# A nanobody against a Bacteroidota DUF2116 zinc-ribbon protein

This site asked a binder to cover exposed leucine and methionine side chains without stranding the carboxylates beside them. Nonpolar surface gains from burial, whereas an acidic group stripped of water needs a polar partner in return. The target, a DUF2116 family Zn-ribbon domain-containing protein from Bacteroidota, set both kinds of chemistry in front of a 117-residue nanobody. All structures and binding outcomes here were computed, not measured.

Target sequence: MTTTTTRTCKECNQTLNGRKDQKFCSDYCRNAYNNKKNGTVNKYVRHINAILRKNRRILDELNPSGKVTVSLMMMAERGFNFHYYTNTYTTKKGAVYFFCYDRGYLKVDQENYILVRKQEYVK

Starting nanobody: QLQLVESGGGLVQAGGSLRLSCTASGSTSVMGWFRQGPGKEREFVASIDRSGRFTYYVDSVKGRFTISRDNAKNTLYLQMNSLKSEDTAVYYCAAITTEGLSISHHWGKGTRVTVSS

Folding the sequences together gives this model.
């Protein structure tokens, strides 16, 4: 009499009778499982990219000249999302620029920001 | 809930002046004015940070309008001089409150300004 663990297919939950490392009962179930998982990840990535693209558009619209100081109100009114950026750049003096792709912003204080393009901050 | 109450709107002749006021029911960060003319989208007019150090104006009002605030009274002002017919709009007070990383934007109900030629 055995009471050993019953292994089941990750997709359909049928009992697996094959090799110990088998995780799916068929190629069909393996493909279905992976497609669902990958589709959920891709949806999330597209959602975050949409936020980042909107942020970039807002920075571009507010900064046609390539460098400008703006208020938090001007950014917030347009729906800027401060939780999302692609990367940062920290200067030797410790100033931290945040970027949504090739458009950046630097917090001057709690209520004011300097907007820049990627090339301007390098120097 | 933060409340903003505007006053000071009315009818004025071109070239004249008006002073708008907005009283907030509590502390705010940035405050500002927006306006919406007939058949137009709401547009930014001016803003002022809490300290009064940074002020911002749309180009069409620079030199004519002055934004100020009195934090002891939780009151925002807009002095409008040399008024033009294109300044005719409903003027809305706006304020920002912050809580950590969360930013909330608050609006008043607006006060009407009509500039006659």
């Amino acid at each position: 009499m055995t009471t050993t663990t019953t292994r089941t297919c990750k997709e359909c939950n049928q009992t697996l009778n094959g090799r110990k490392d088998q995780k799916f009962c068929s190629d069909y179930c393996r493909n279905a499982y992976n497609n669902k998982k990958n589709g959920t990840v891709n949806k999330y990535v597209r959602h975050i990219n949409a936020i980042l693209r909107k942020n970039r558009r807002i920075l571009d619209e507010l900064n046609p000249s390539g460098k400008v100081t703006v208020s938090l109100m001007m950014m917030a009114e347009r729906g800027f999302n401060f939780h999302y950026y692609t990367n940062t750049y920290t200067t030797k003096k410790g100033a931290v620029y945040f970027f949504c792709y090739d458009r950046g912003y630097l917090k001057v204080d709690q209520e004011n920001y300097i907007l820049v393009r990627k090339q301007e901050y390098v120097k | 809930q933060l409340q903003l109450v505007e006053s000071g709107g009315g009818l004025v002749q071109a070239g004249g002046s008006l002073r708008l006021s907005c009283t907030a029911s509590g502390s705010t960060s940035v405050m500002g004015w927006f306006r919406q003319g007939p058949g137009k989208e709401r547009e930014f007019v001016a803003s002022i940070d809490r300290s009064g150090r940074f002020t911002y104006y749309v180009d069409s009002v620079k030199g004519r309008f002055t934004i100020s605030r009195d934090n002891a009274k939780n009151t925002l002002y807009l002095q409008m001089n040399s008024l033009k017919s294109e300044d005719t709009a409903v003027y809305y007070c706006a304020a920002i409150t912050t809580e950590g990383l969360s930013i909330s934007h608050h609006w008043g109900k607006g006060t009407r300004v009509t500039v006659s030629s």

Numbering runs sequentially along each chain and follows no antibody scheme.

A target helix presented L72, M73, M74 and E77, with F82 in a loop nearby. Alongside lay the strand bearing T69, V70 and S71, and an acidic turn running from D109 to N112. In the starting model, binder F34, F44 and I96 lay against the helix, binder Y56 covered the strand, and binder S29, D49 and R50 met the turn. Each step made one change to the running best.

## The acidic turn

Step 1 was F54Y, and with it the binder's hold on the target was predicted to tighten. This CDR2 ring rested against target N112 with or without the hydroxyl, while binder Y56 lost its packing against that same asparagine. The contacts did not explain the gain. Y54 was carried forward.

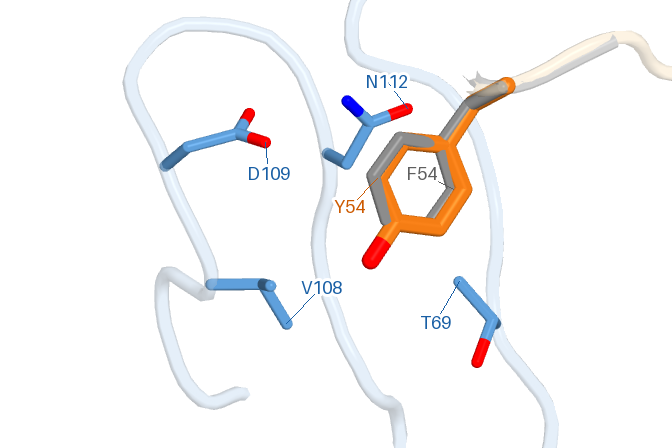
F54Y beside target T69, V108, D109 and N112, with the old side chain gray, the new one orange and target residues blue. Only one of the repeated predictions is pictured each time, with dashes for its possible hydrogen bonds; a bond that most other predictions lack is treated as absent in the text.

In step 2, the binder with S29K was expected to bind less avidly than the running best. The CDR1 serine had hydrogen-bonded to target E111. Lysine formed no salt bridge there, instead lying along the glutamate and bonding to target Q110. Binder V30 traded its packing on E111 for a backbone hydrogen bond, and binder Y54 and L101 picked up target T69 and H83, respectively. These additions apparently did not make up for the short serine bond.

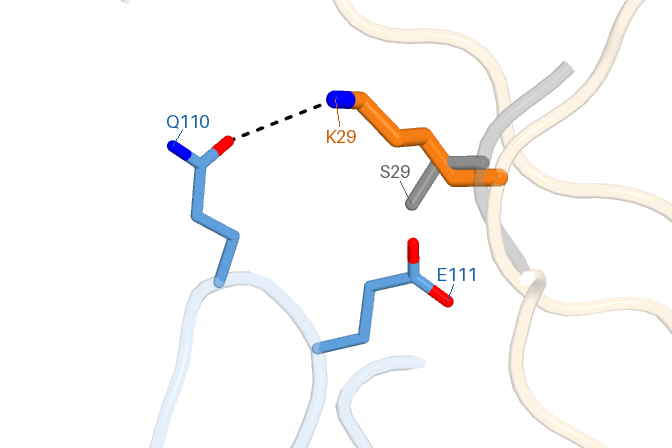
S29K beside target Q110 and E111.

## CDR3 and the helix

Step 3, A95Y, is best read as a predicted downgrade to binding. Both alanine and tyrosine only grazed target M73, but the surroundings shifted. Binder S29 lost its bond to target E111, and binder A94 and H105 came away from the helix, although binder F44, Y54 and L101 gained packing. The bulky ring probably disturbed how the nanobody sat.

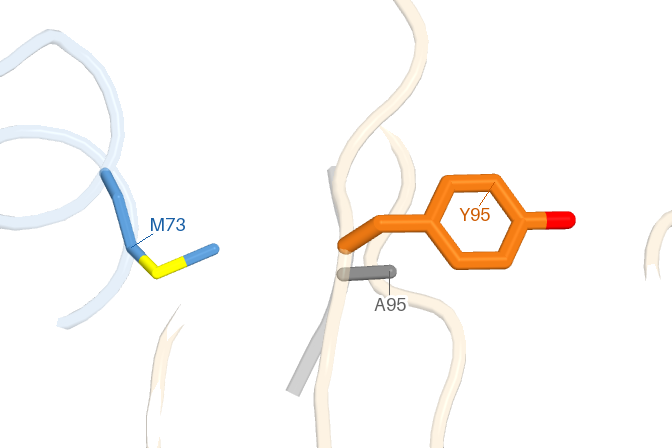
A95Y beside target M73.

With I103L in step 4, the modelled hold loosened. Isoleucine had leaned on target F82, whereas leucine met target L72. The two are equal in size and similarly nonpolar, so the position of the branch, and with it the reach to F82, seemed to matter.

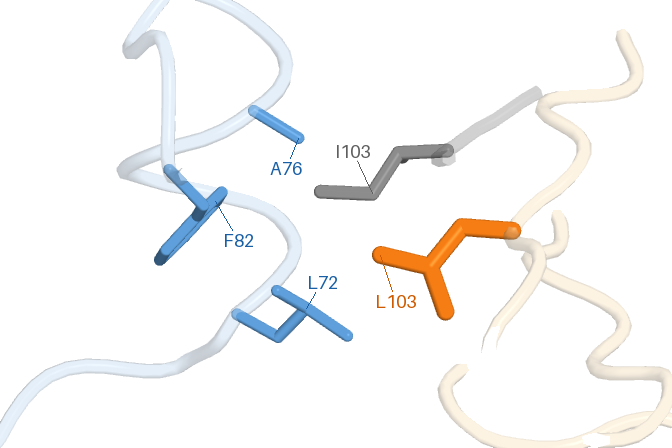
I103L among target L72, A76 and F82.

## The strand and the adjoining turn

The binder with Y54N, step 5, was predicted to bind less avidly than the running best. Asparagine still touched target N112, so the contacts alone gave no reason. A small amide may simply cover that surface less well than a ring.

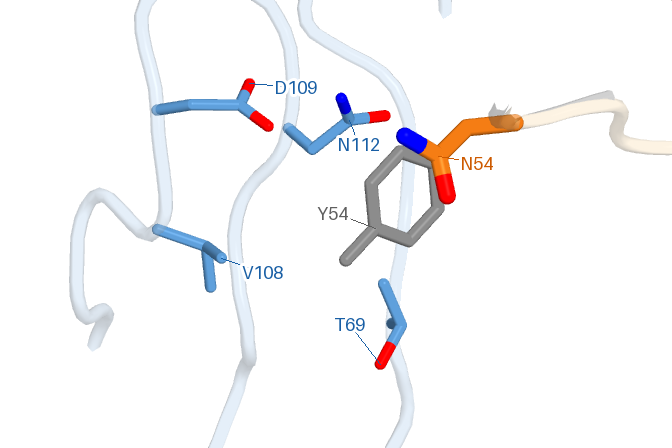
Y54N beside target T69, V108, D109 and N112.

Step 6, Y56H, amounted to a computed downgrade. The tyrosine, just past CDR2, had spread across target T69, V70, S71 and M74 while hydrogen-bonding to the V70 backbone and to N112. The histidine variant could not be placed reliably on the target. Its shorter ring presumably could not supply both the packing and the polar reach.

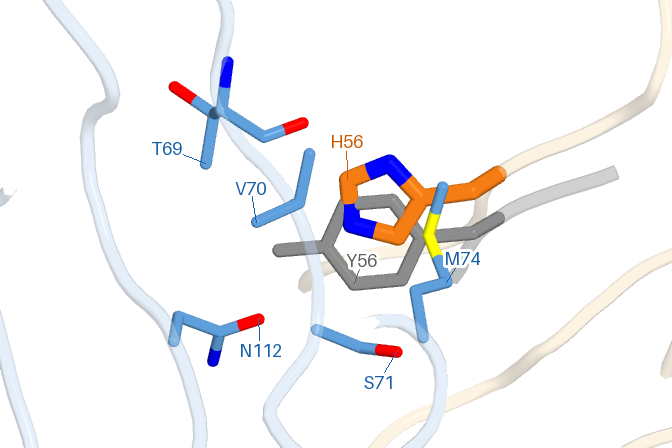
Y56H among target T69, V70, S71, M74 and N112.

Once S29N was present in step 7, the hold was expected to loosen. Asparagine kept a hydrogen bond to target E111 and added packing against it, leaving the loss without an obvious cause. As with lysine, a longer side chain may have fitted less comfortably than serine.

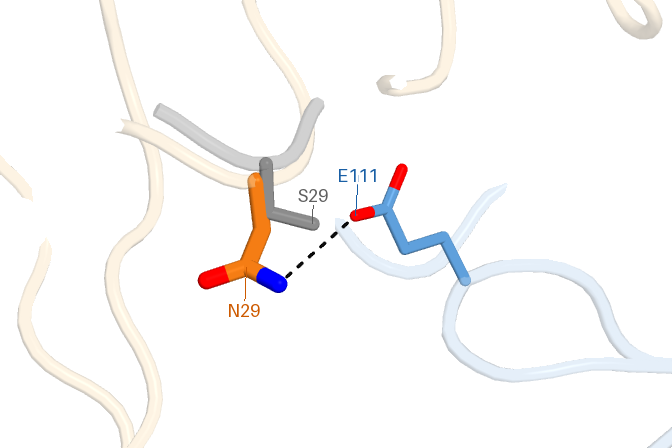
S29N beside target E111.

In step 8, the binder with S29D was predicted to bind far less avidly than the running best. No dependable binding mode emerged. Aspartate would replace the hydroxyl that bonded to target E111 with a like charge, a plausible reason why it fared worse than the similarly shaped asparagine.

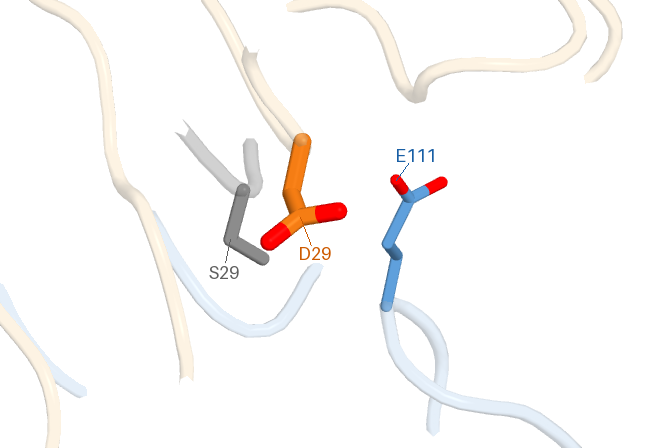
S29D beside target E111.

Step 9, Y56S, came out as a large predicted downgrade, and the model no longer settled on a complex. Serine retained a hydroxyl, but probably held it too far from target V70 and N112, and it had no ring to lay over the strand.

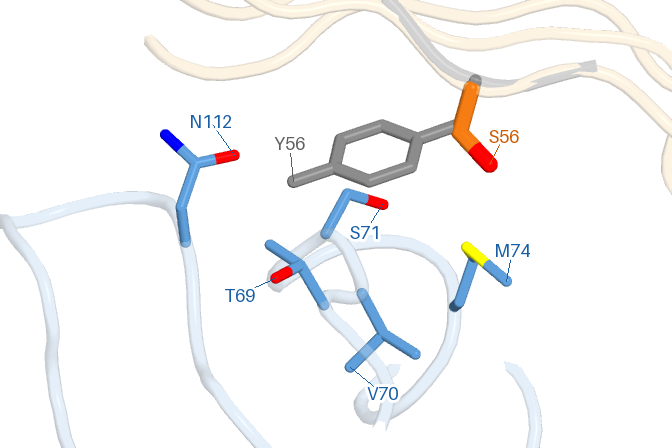
Y56S superimposed on the earlier design's pose, with target T69, V70, S71, M74 and N112.

## Around target L72 and N112

With T98V in step 10, the computed hold stayed about the same. Threonine and valine have nearly the same shape, and each only brushed target L72 from CDR3. Removing the hydroxyl without adding reach seemed to achieve little, and threonine stayed.

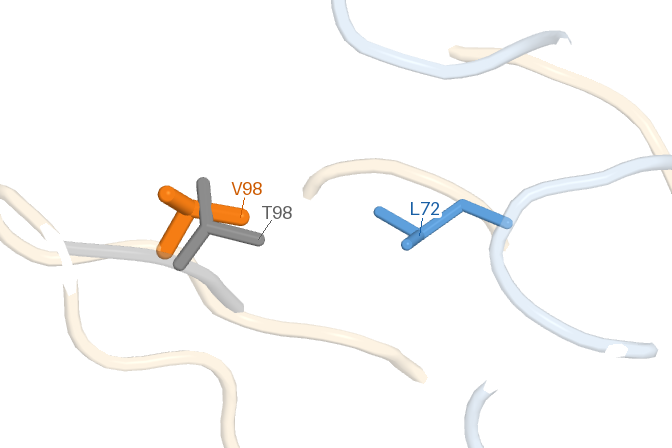
T98V beside target L72.

The binder with Y54S, step 11, was expected to bind far less avidly than the running best. Where tyrosine had rested on target N112, serine gave no trustworthy placement. Together with the asparagine result, this suggested that binder position 54 needed aromatic bulk more than polarity alone.

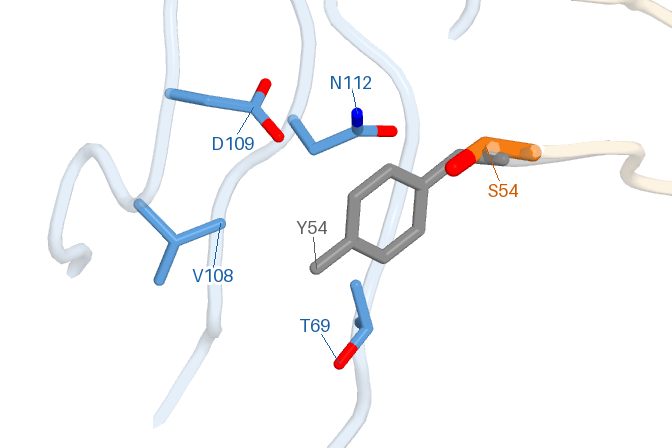
Y54S beside target T69, V108, D109 and N112.

Step 12, T98I, counted as a predicted upgrade. Isoleucine packed against target L72, which threonine had scarcely reached. Since valine had been neutral, the extra carbon probably mattered by closing the gap to the leucine. I98 joined Y54 in the running best.

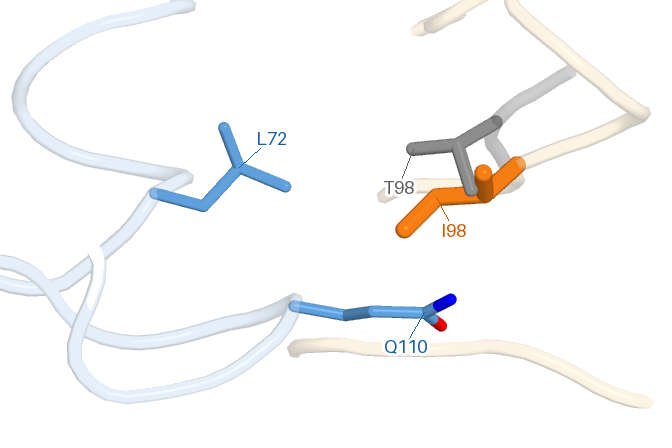
T98I beside target L72 and Q110.

## Where helix, strand and turn meet

With V30I in step 13, the hold was predicted to loosen sharply. Valine had fitted against both target M73 and E111, and the isoleucine variant yielded no convincing complex. Here an added carbon may have crowded a space that was already full.

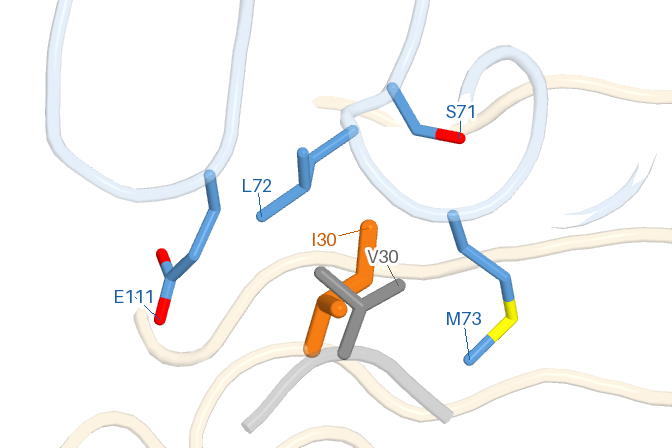
V30I among target S71, L72, M73 and E111.

Step 14 repeated Y56H, now alongside I98, and this binder was expected to bind far less avidly than the running best. Its position on the target was again uncertain. The packing gained in CDR3 evidently could not replace tyrosine's grip on the target strand and N112.

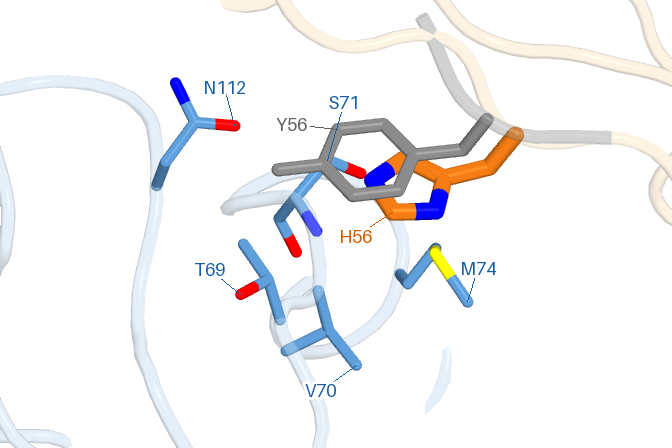
Y56H among target T69, V70, S71, M74 and N112.

## The helix face at target M73

Step 15, Y56Q, registered as a large computed downgrade. No reliable arrangement replaced tyrosine's contacts with the target strand, N112 and helical M74. Glutamine can hydrogen-bond, but like histidine and serine it lacks a long, rigid phenol, which this position appeared to require.

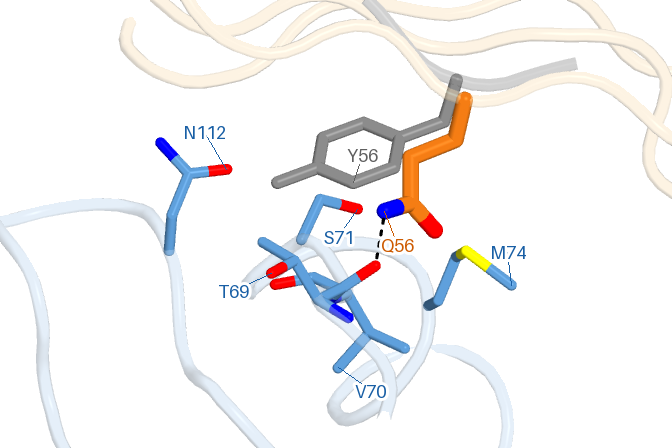
Y56Q among target T69, V70, S71, M74 and N112.

Provided H105L was present, in step 16, the modelled hold tightened. Histidine had lain against target E77, and leucine kept that contact while also reaching target M73. Elsewhere, binder R42 gained a salt bridge to target E77 as binder R50 lost its salt bridge to target E111. Better nonpolar cover for the methionine was a likely cause, though the exchanged ion pairs may have contributed. L105 was kept.

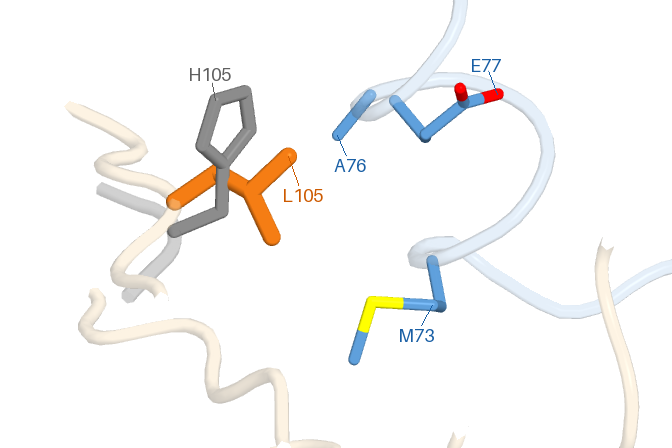
H105L among target M73, A76 and E77.

In step 17, the binder with I96W was predicted to bind far less avidly than the running best. Isoleucine had nestled against target L72 and M73, whereas the tryptophan variant had no well-defined placement. The indole was probably too large to sit so close to the helix.

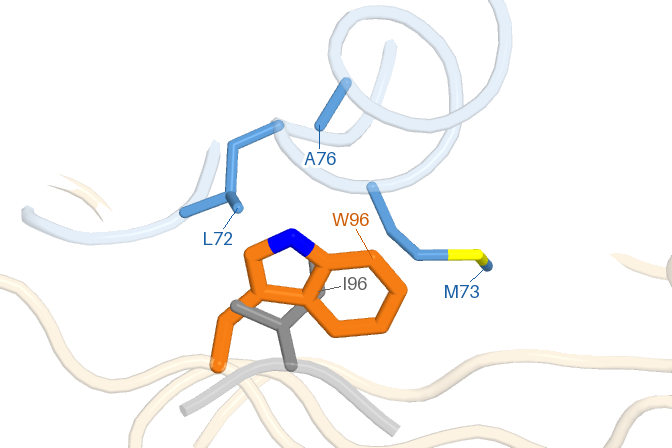
I96W among target L72, M73 and A76.

## The assembled interface

The best design in the series carried F54Y/T98I/H105L. It ranked far above the start in predicted binding, and its interface was modelled with confidence.

Final nanobody: QLQLVESGGGLVQAGGSLRLSCTASGSTSVMGWFRQGPGKEREFVASIDRSGRYTYYVDSVKGRFTISRDNAKNTLYLQMNSLKSEDTAVYYCAAITIEGLSISLHWGKGTRVTVSS

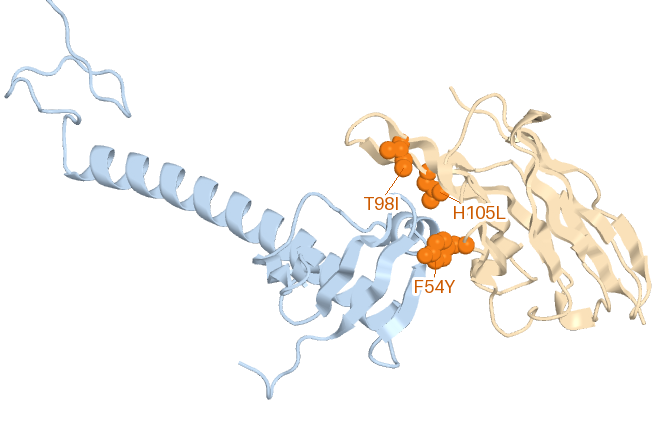
The whole final complex, with the target pale blue, the binder pale orange and side chains that differ from the start as orange spheres.

Over the target helix and F82, the predictions favored closely fitted nonpolar side chains: binder V30, I96, I103 and L105, supported by the framework rings F34 and F44. Isoleucine was also preferred at binder position 98, although its contact with target L72 was not evident in the final model. Along the target strand and N112, they favored tyrosines at binder positions 54 and 56, the latter combining broad packing with hydrogen bonds. The target's glutamates had polar partners, with binder S29 and the R50 backbone at E111, and binder R42 at E77.

In the binder, the predictions argued against extra bulk at positions 30, 95 and 96, altered branching at 103, and smaller polar replacements for either tyrosine. At position 29 they preferred the short serine hydroxyl to every larger side chain tried, above all to a negative charge facing target E111.